# Side-chain choices in a minibinder against EngB

Target, the probable GTP-binding protein EngB from a Spirochaetota bacterium: MKINTIRFVTSARIPSQYPKYNFPEFAFTGRSNVGKSSLINTLLGRKNIAKTGSKPGVTQTINFFCINEKISFADCPGFGYAKVSHNKRLEFIEMIHSYIISRPNLKLLFLLIDIRREPDENEQAIITKALNNNINVMILATKCDKVSKNEINNGISRICSILNINTEYVVPTSAKTGLGKNIILAMIQEYCK

Starting minibinder: MKFEEIAMMARLAYSIKMGDYEPKFEKYKKAMPKKKLKKILKKIKERPPDLKEVAEKLLKKLE

Predicted complex (target, then binder):
């Protein structure tokens, strides 16, 4: 898939604010600092399309981008940042859950997990919510450039054991090297007929 | 393609990229009909263009 045009559409917190188009949509979710903005920028071959931030609350909304005027990306807020209040963390999770329930053109949910970290109940809850609403989830294991090939394999096995999923549902990625970019774009293209 | 097939395509494509694809190919060959595995390999050949040569080699092994 070749990326020709990228247009920021809108930011949304609630379903009434979502873009009205019916393009096949691909959502990106994950813990704060997982490298989500960097991966999106790498996928799109652009700098600073999705803002890269280390500060709490940088992405407080779902940001919608139209790709080639026929594909939608939804950049969801990061969750689980240690310095946010419990109530703020619940707001982010609830925003993601409302999106999953309310977005009929969502085709695939990408859940980003740092290859070096263990997922917890937050990732499990997102997977469960998506599956209960007939939305498939692919895990993007991020920052794979920071570990060896054996450590990637061990990290995938650990993630799959914790989340009780098959290894086929994990794609190793690196925004730095471009690992996984062409695979992710090929997956997206399967939904764009 | 169904989601499971897309996920298998992604996993096999990764194995081809890393050069350690033979165990995964043999596992899938045992686990699914030949027609299904050919479909996955044809998609790898089409879309990730850097994987075409290995995908073609594996398709020949299914003849």
């Amino acid at each position: 898939m070749k990326i020709n045009t990228i247009r920021f559409v809108t930011s949304a917190r609630i379903p009434s604010q979502y873009p009205k188009y019916n393009f096949p949509e691909f959502a990106f979710t994950g813990r704060s600092n997982v490298g989500k903005s960097s991966l999106i920028n790498t996928l799109l071959g652009r700098k600073n399309i999705a803002k890269t931030g280390s500060k709490p609350g940088v992405t407080q909304t779902i940001n919608f981008f139209c790709i080639n005027e026929k594909i939608s990306f939804a950049d969801c807020p990061g969750f689980g940042y240690a310095k946010v209040s419990h109530n703020k963390r619940l707001e982010f999770i609830e925003m993601i859950h409302s999106y999953i329930i309310s977005r009929p053109n969502l085709k695939l949910l990408f859940l980003l997990i740092d290859i070096r970290r263990e997922p917890d109940e937050n990732e499990q809850a997102i997977i469960t919510k998506a599956l209960n609403n007939n939305i498939n989830v692919m895990i993007l294991a991020t920052k794979c450039d920071k570990v060896s090939k054996n450590e990637i394999n061990n990290g995938i096995s650990r993630i799959c054991s914790i989340l009780n999923i098959n290894t086929e549902y994990v794609v190793p990625t690196s925004a730095k090297t471009g690992l996984g970019k062409n695979i992710i774009l090929a997956m997206i293209q399967e939904y764009c007929k | 393609m169904k989601f499971e097939e897309i996920a298998m395509m992604a996993r096999l494509a990764y194995s081809i990229k890393m050069g350690d694809y033979e165990p995964k190919f043999e596992k899938y060959k045992k686990a699914m009909p030949k027609k299904k595995l050919k479909k996955i390999l044809k998609k790898i050949k089409e879309r990730p263009p850097d994987l075409k040569e290995v995908a073609e080699k594996l398709l020949k092994k299914l003849e």

All structures and binding effects here are computed predictions; none has been measured.

## The first helix and the Glu190 edge

Step 1 makes Met9→Tyr, Ala10→Leu and Lys43→Asn in the starting design, our initial baseline. Met9 rests on the target's Ala186 and Met187, Ala10 touches Met187, and Lys43 salt-bridges Glu190 (throughout, substituted residues are the binder's and their contact partners the target's). Carrying these substitutions, the binder is predicted to be severely impaired. No reliable pose emerges, though crowding around Met187 and loss of the charge pair are plausible causes.

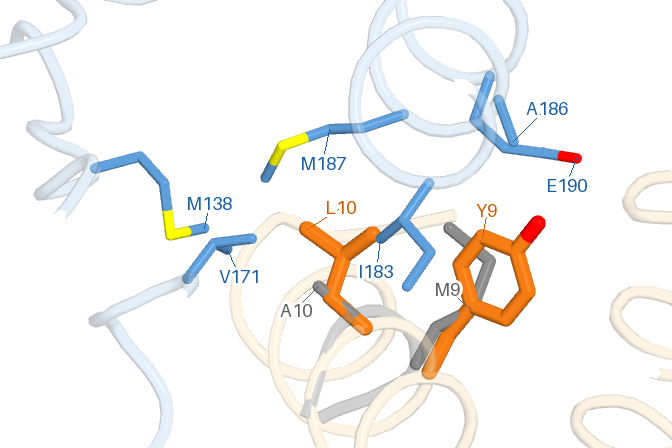
Ala10→Leu and Met9→Tyr near target Ala186 and Met187, with old side chains gray, new ones orange and target residues blue. Only one of the repeated predictions is pictured each time, with dashes for its possible hydrogen bonds; a bond that most other predictions lack is treated as absent in the text.

Step 2 tries Lys24→Leu, at a residue grazing Glu168, and Lys43→Arg, at the Glu190 bridge. With this pair, predicted binding improves, and both enter the baseline. Arg43 keeps the bridge and Leu24 makes no lasting contact, so the contacts leave the gain unexplained.

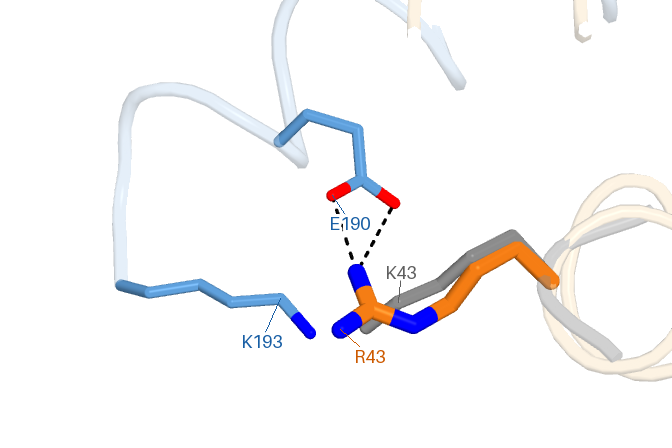
Lys43→Arg beside target Glu190 and Lys193.

Step 3 makes Ala13→Leu and Tyr14→Val, where the old residues touch Ile183 and Pro172 respectively. The modelled complex is likely looser than the baseline's. Both contacts persist and Val14 adds Val171 and Ile183, but binder Asp20 loses its salt bridge to Lys149, which may outweigh the extra packing.

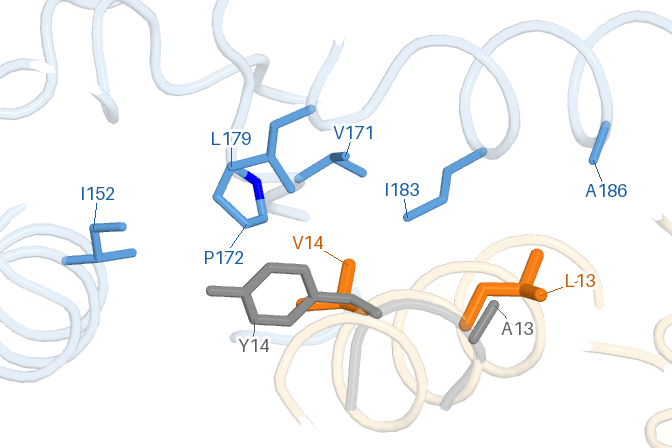
Ala13→Leu and Tyr14→Val near target Val171, Pro172 and Ile183.

Step 4 combines Phe3→Ser, Ile6→Met and Arg47→Tyr. Phe3 nestles among Leu108, Asn136, Met138 and Tyr169; Ile6 meets Met187, Glu190 and Tyr191; Arg47 bridges to Glu190. This binder is predicted to be greatly impaired. Met6 keeps the same partners, Tyr47 lies on Leu185 and Ala186 without the bridge, and Ser3 retains only Asn136. Emptying that largely hydrophobic pocket is a likely cost, though it is not isolated.

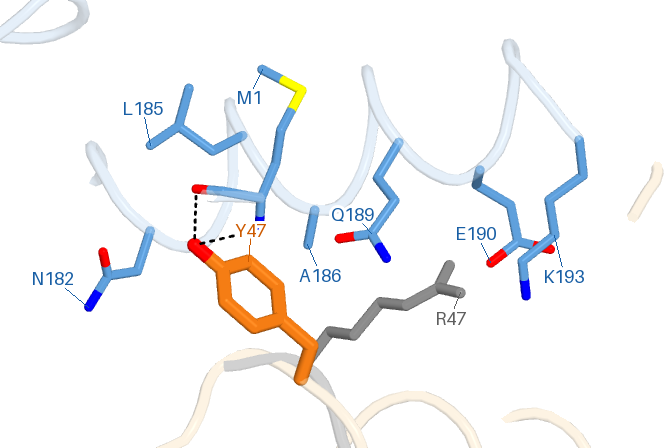
Arg47→Tyr near the target's Met1, Leu185, Ala186 and Glu190.

## Around the target's Val170 and Ile183

Step 5 makes Ala10→Asn, Arg47→Asn and Pro48→Leu, at residues contacting Met187, Glu190 and Asn182 respectively. With these, computed binding improves, and all three join the baseline. Asn10 hydrogen-bonds to the backbone of Glu168 and Val170, Asn47 hydrogen-bonds to Glu190, and Leu48 extends to Ile183. Either the backbone bonds or the added nonpolar burial could account for the gain.

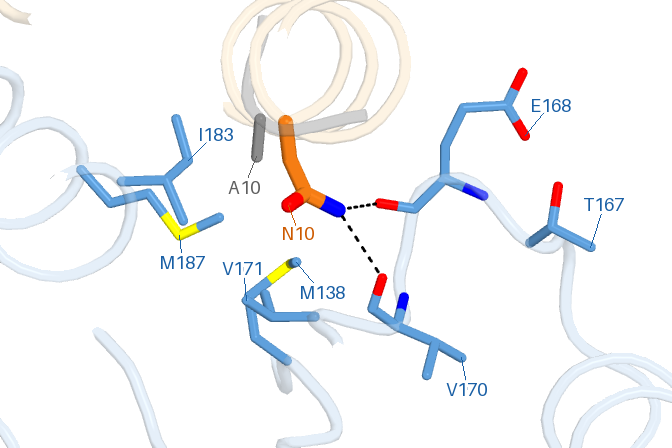
Ala10→Asn among target Glu168, Val170 and Met187.

Step 6 tries Arg11→His, Tyr28→Asn and Leu48→Phe. Arg11 lies against Thr167 and Glu168, Tyr28 hydrogen-bonds to Glu168, and Leu48 covers Asn182 and Ile183. The complex is expected to be much looser. Phe48 adds Ala186, but Asn28 falls out of contact and binder Asn10 loses its Val170 bond, suggesting weaker polar anchoring along this target segment.

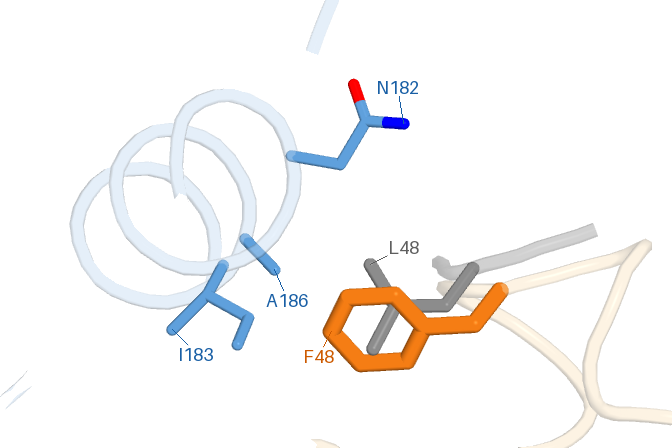
Leu48→Phe against target Asn182, Ile183 and Ala186.

Step 7 makes Met1→Leu, Met8→His and Asn10→Ile. Met1 touches Glu190, Met8 brushes Glu168, and Asn10 holds the target backbone. Carrying these, the binder is heavily impaired in the prediction. Leu1 and His8 keep similar contacts, while Ile10 meets Ile183 and Met187 without the hydrogen bonds. Branched bulk with no polar compensation may fit poorly here.

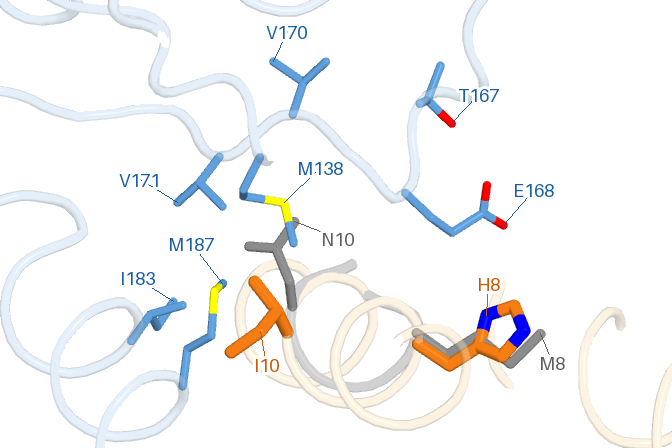
Asn10→Ile and Met8→His near target Glu168, Ile183 and Met187.

Step 8 makes Asn10→Asp and Asn47→Asp, replacing donors to the target backbone and Glu190. Predicted binding weakens sharply, and the binder cannot be placed with confidence. Aspartate has nearly asparagine's shape, but would probably face backbone carbonyls and a carboxylate with a negative charge and no hydrogen to donate.

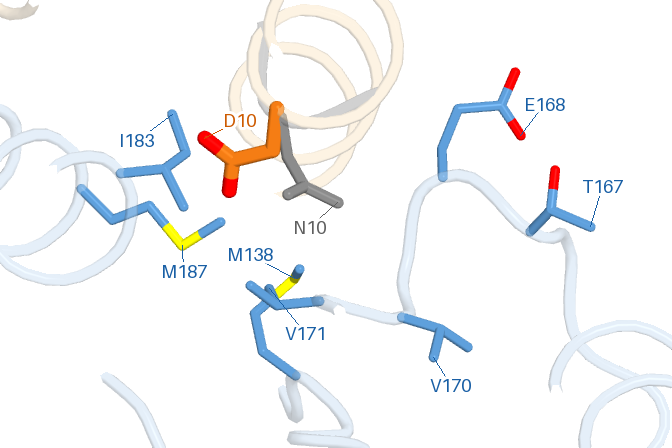
Asn10→Asp, overlaid on the earlier design's pose, near target Glu168 and Val170.

Step 9 combines Lys2→Thr, Met9→Phe and Asn10→Ala. Lys2 has no stable partner, Met9 spans Ile183, Ala186 and Met187, and Asn10 bonds to the backbone. The modelled complex is likely about as tight as before, so the baseline stays. Phe9 keeps Ala186 and Met187, and Ala10 touches only Met187. The backbone bonds seem dispensable when the replacement is small, unless another substitution compensates.

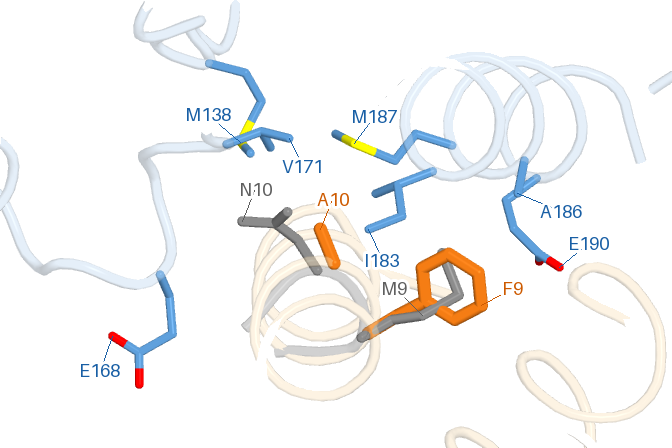
Asn10→Ala and Met9→Phe near target Ile183, Ala186 and Met187.

Step 10 makes Asn10→Pro at the backbone-bonding site and Arg43→Lys at the Glu190 bridge. This binder is computed to be strongly impaired. Lys43 keeps the bridge, whereas Pro10 retains the packing but loses the hydrogen bonds. Proline also lacks the backbone NH a helix needs, making distortion of the first helix a reasonable suspect.

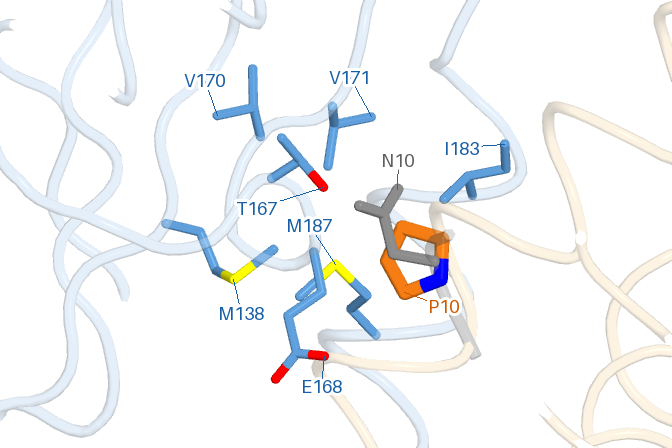
Asn10→Pro beside target Val171, Ile183 and Met187.

## Along the target's C-terminal helix

Step 11 tries Tyr28→Lys, Arg43→Tyr and Leu48→Val. The old residues hydrogen-bond to Glu168, bridge to Glu190, and cover Asn182 and Ile183, respectively. With these, predicted binding weakens greatly. Lys28 finds no regular partner, Tyr43 trades the bridge for backbone bonds to Ala186 and Glu190, and Val48 loses Ile183. Binder Asp20 also loses its Lys149 bridge, so several losses probably add up.

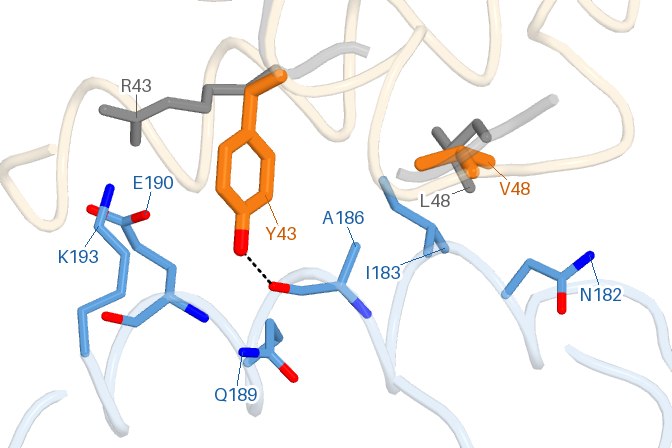
Arg43→Tyr and Leu48→Val along target Asn182, Ala186 and Glu190.

Step 12 makes Ile6→Tyr, Asn10→Ala and Met18→Trp. Ile6 sits on Met187, Glu190 and Tyr191, Asn10 bonds to the backbone, and Met18 meets Lys149. The complex is predicted to be far looser. Tyr6 gains a bond to the Glu190 backbone but leaves Met187, while Trp18 adds Leu179. Since Ala10 is tolerated in step 9, the new aromatics are likelier causes.

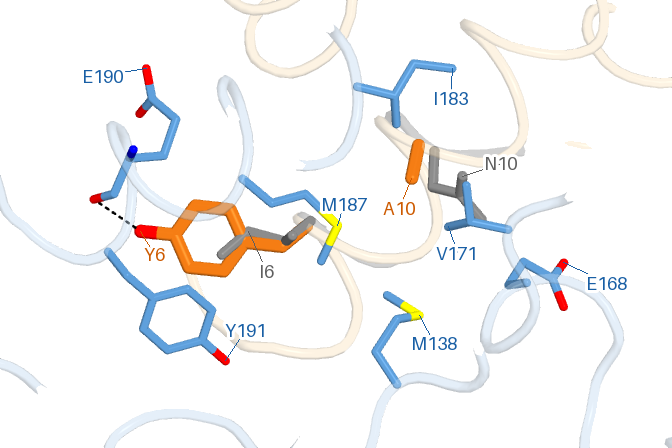
Asn10→Ala and Ile6→Tyr near target Met187, Glu190 and Tyr191.

Step 13 combines Asn10→Ala, Lys17→Gln and Asn47→Tyr. Asn10 holds the backbone, Lys17 touches Leu179, and Asn47 contacts Ala186 and Glu190. Carrying these, the binder is improved in predicted binding and becomes the baseline. Ala10 touches just Met187, Gln17 meets Ile183, and Tyr47 lies across Ala186, Gln189 and Glu190 while keeping the Glu190 hydrogen bond. That broader coverage may help, though it depends on context: Tyr47 sits differently in step 4.

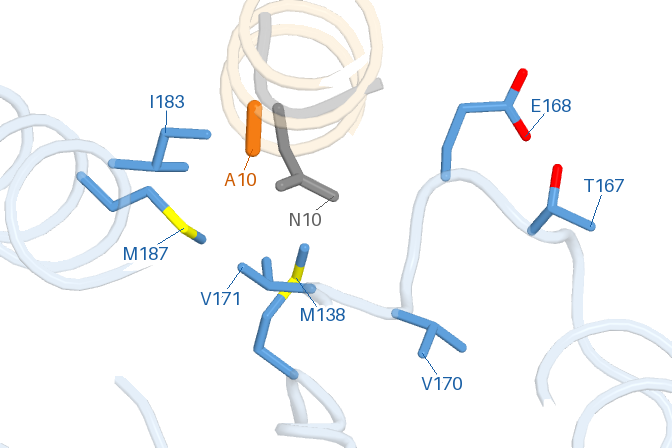
Asn10→Ala near target Glu168, Val170 and Met187.

## The Met138 and Tyr169 patch

Step 14 makes Ala7→Lys and Arg11→His. Ala7 touches Met138, Glu168 and Tyr169, and Arg11 rests on Glu168. With this pair, computed binding holds roughly steady, and neither is kept. Lys7 adds a hydrogen bond to Tyr169 and His11 reaches Thr167. These gains may be offset as binder Glu4 approaches the like-charged Glu168 and binder Gln17 leaves Ile183.

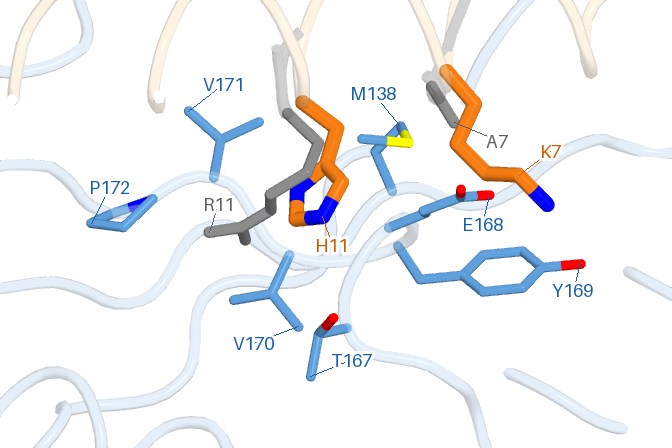
Ala7→Lys and Arg11→His beside target Thr167, Glu168 and Tyr169.

Step 15 tries Phe3→Ala, Ala10→Tyr and Tyr14→Val, at residues contacting the Leu108 pocket, Met187 and Pro172 respectively. The modelled complex is likely much looser. Ala3 only skims the target, Val14 adds Ile183, and Tyr10 reaches the Ala186 backbone as binder Ile6 loses Met187. A vacated pocket and central crowding could both contribute.

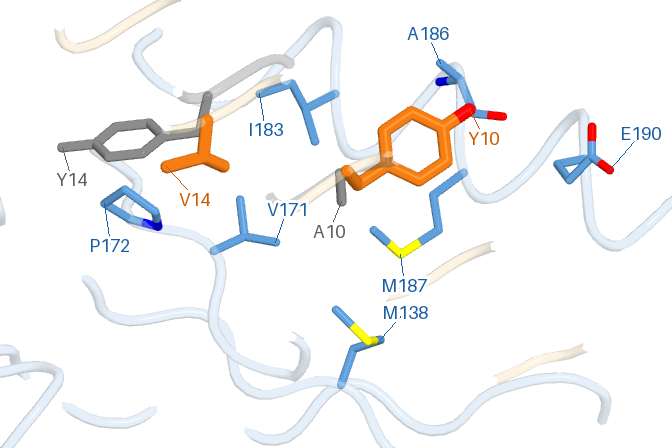
Ala10→Tyr and Tyr14→Val near target Pro172, Ile183 and Ala186.

Step 16 makes Phe3→Tyr, Ala7→Leu and Tyr47→Asn. Phe3 fills the pocket, Ala7 adjoins it at Met138 and Tyr169, and Tyr47 covers Ala186, Gln189 and Glu190. This binder is predicted to be impaired relative to the baseline. Tyr3 bonds to the Val137 backbone but loses Met138, Leu7 keeps alanine's partners, and Asn47 covers less of the helix. Reduced packing at 3 or 47 may be responsible.

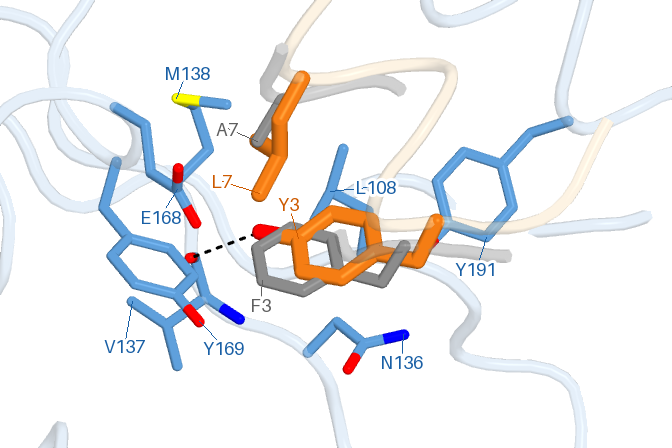
Phe3→Tyr and Ala7→Leu among target Leu108, Val137, Met138 and Tyr169.

## The whole interface

The best design comes from step 13 and is predicted to bind far better than the start, with a confidently modelled interface. It carries Lys17→Gln, Lys24→Leu, Lys43→Arg, Arg47→Tyr and Pro48→Leu.

Final sequence: MKFEEIAMMARLAYSIQMGDYEPLFEKYKKAMPKKKLKKILKRIKEYLPDLKEVAEKLLKKLE

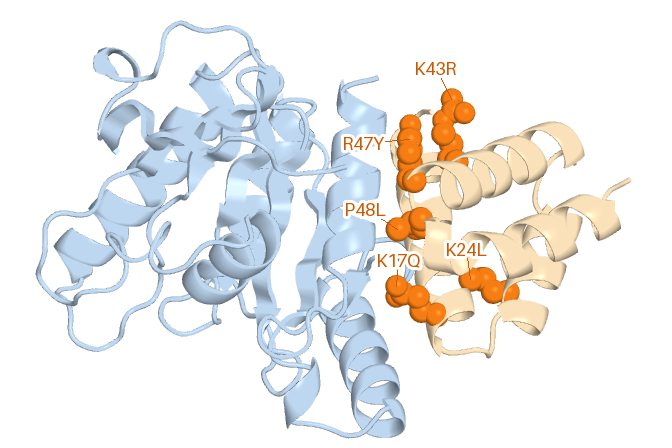
The final complex, with the target pale blue, the binder pale orange and side chains that differ from the start as orange spheres.

The predictions favor a close-fitting hydrophobic face on the binder's first helix: Phe3 in the target's Leu108/Met138/Tyr169 pocket, and Ile6 and Met9 against Met187. Position 10 suits a small alanine or a hydrogen-donating asparagine. Along the target's C-terminal helix, they favor Arg43 pairing with Glu190, Tyr47 combining packing with a hydrogen bond, and Leu48 reaching Ile183. The binder's Tyr28 and Asp20 appear worth keeping as polar anchors to Glu168 and Lys149.

They disfavor shrinking Phe3, putting a bulky, acidic or proline residue at 10, and removing the positive charge at 43. Because every step changes several residues, these preferences are inferences from combinations.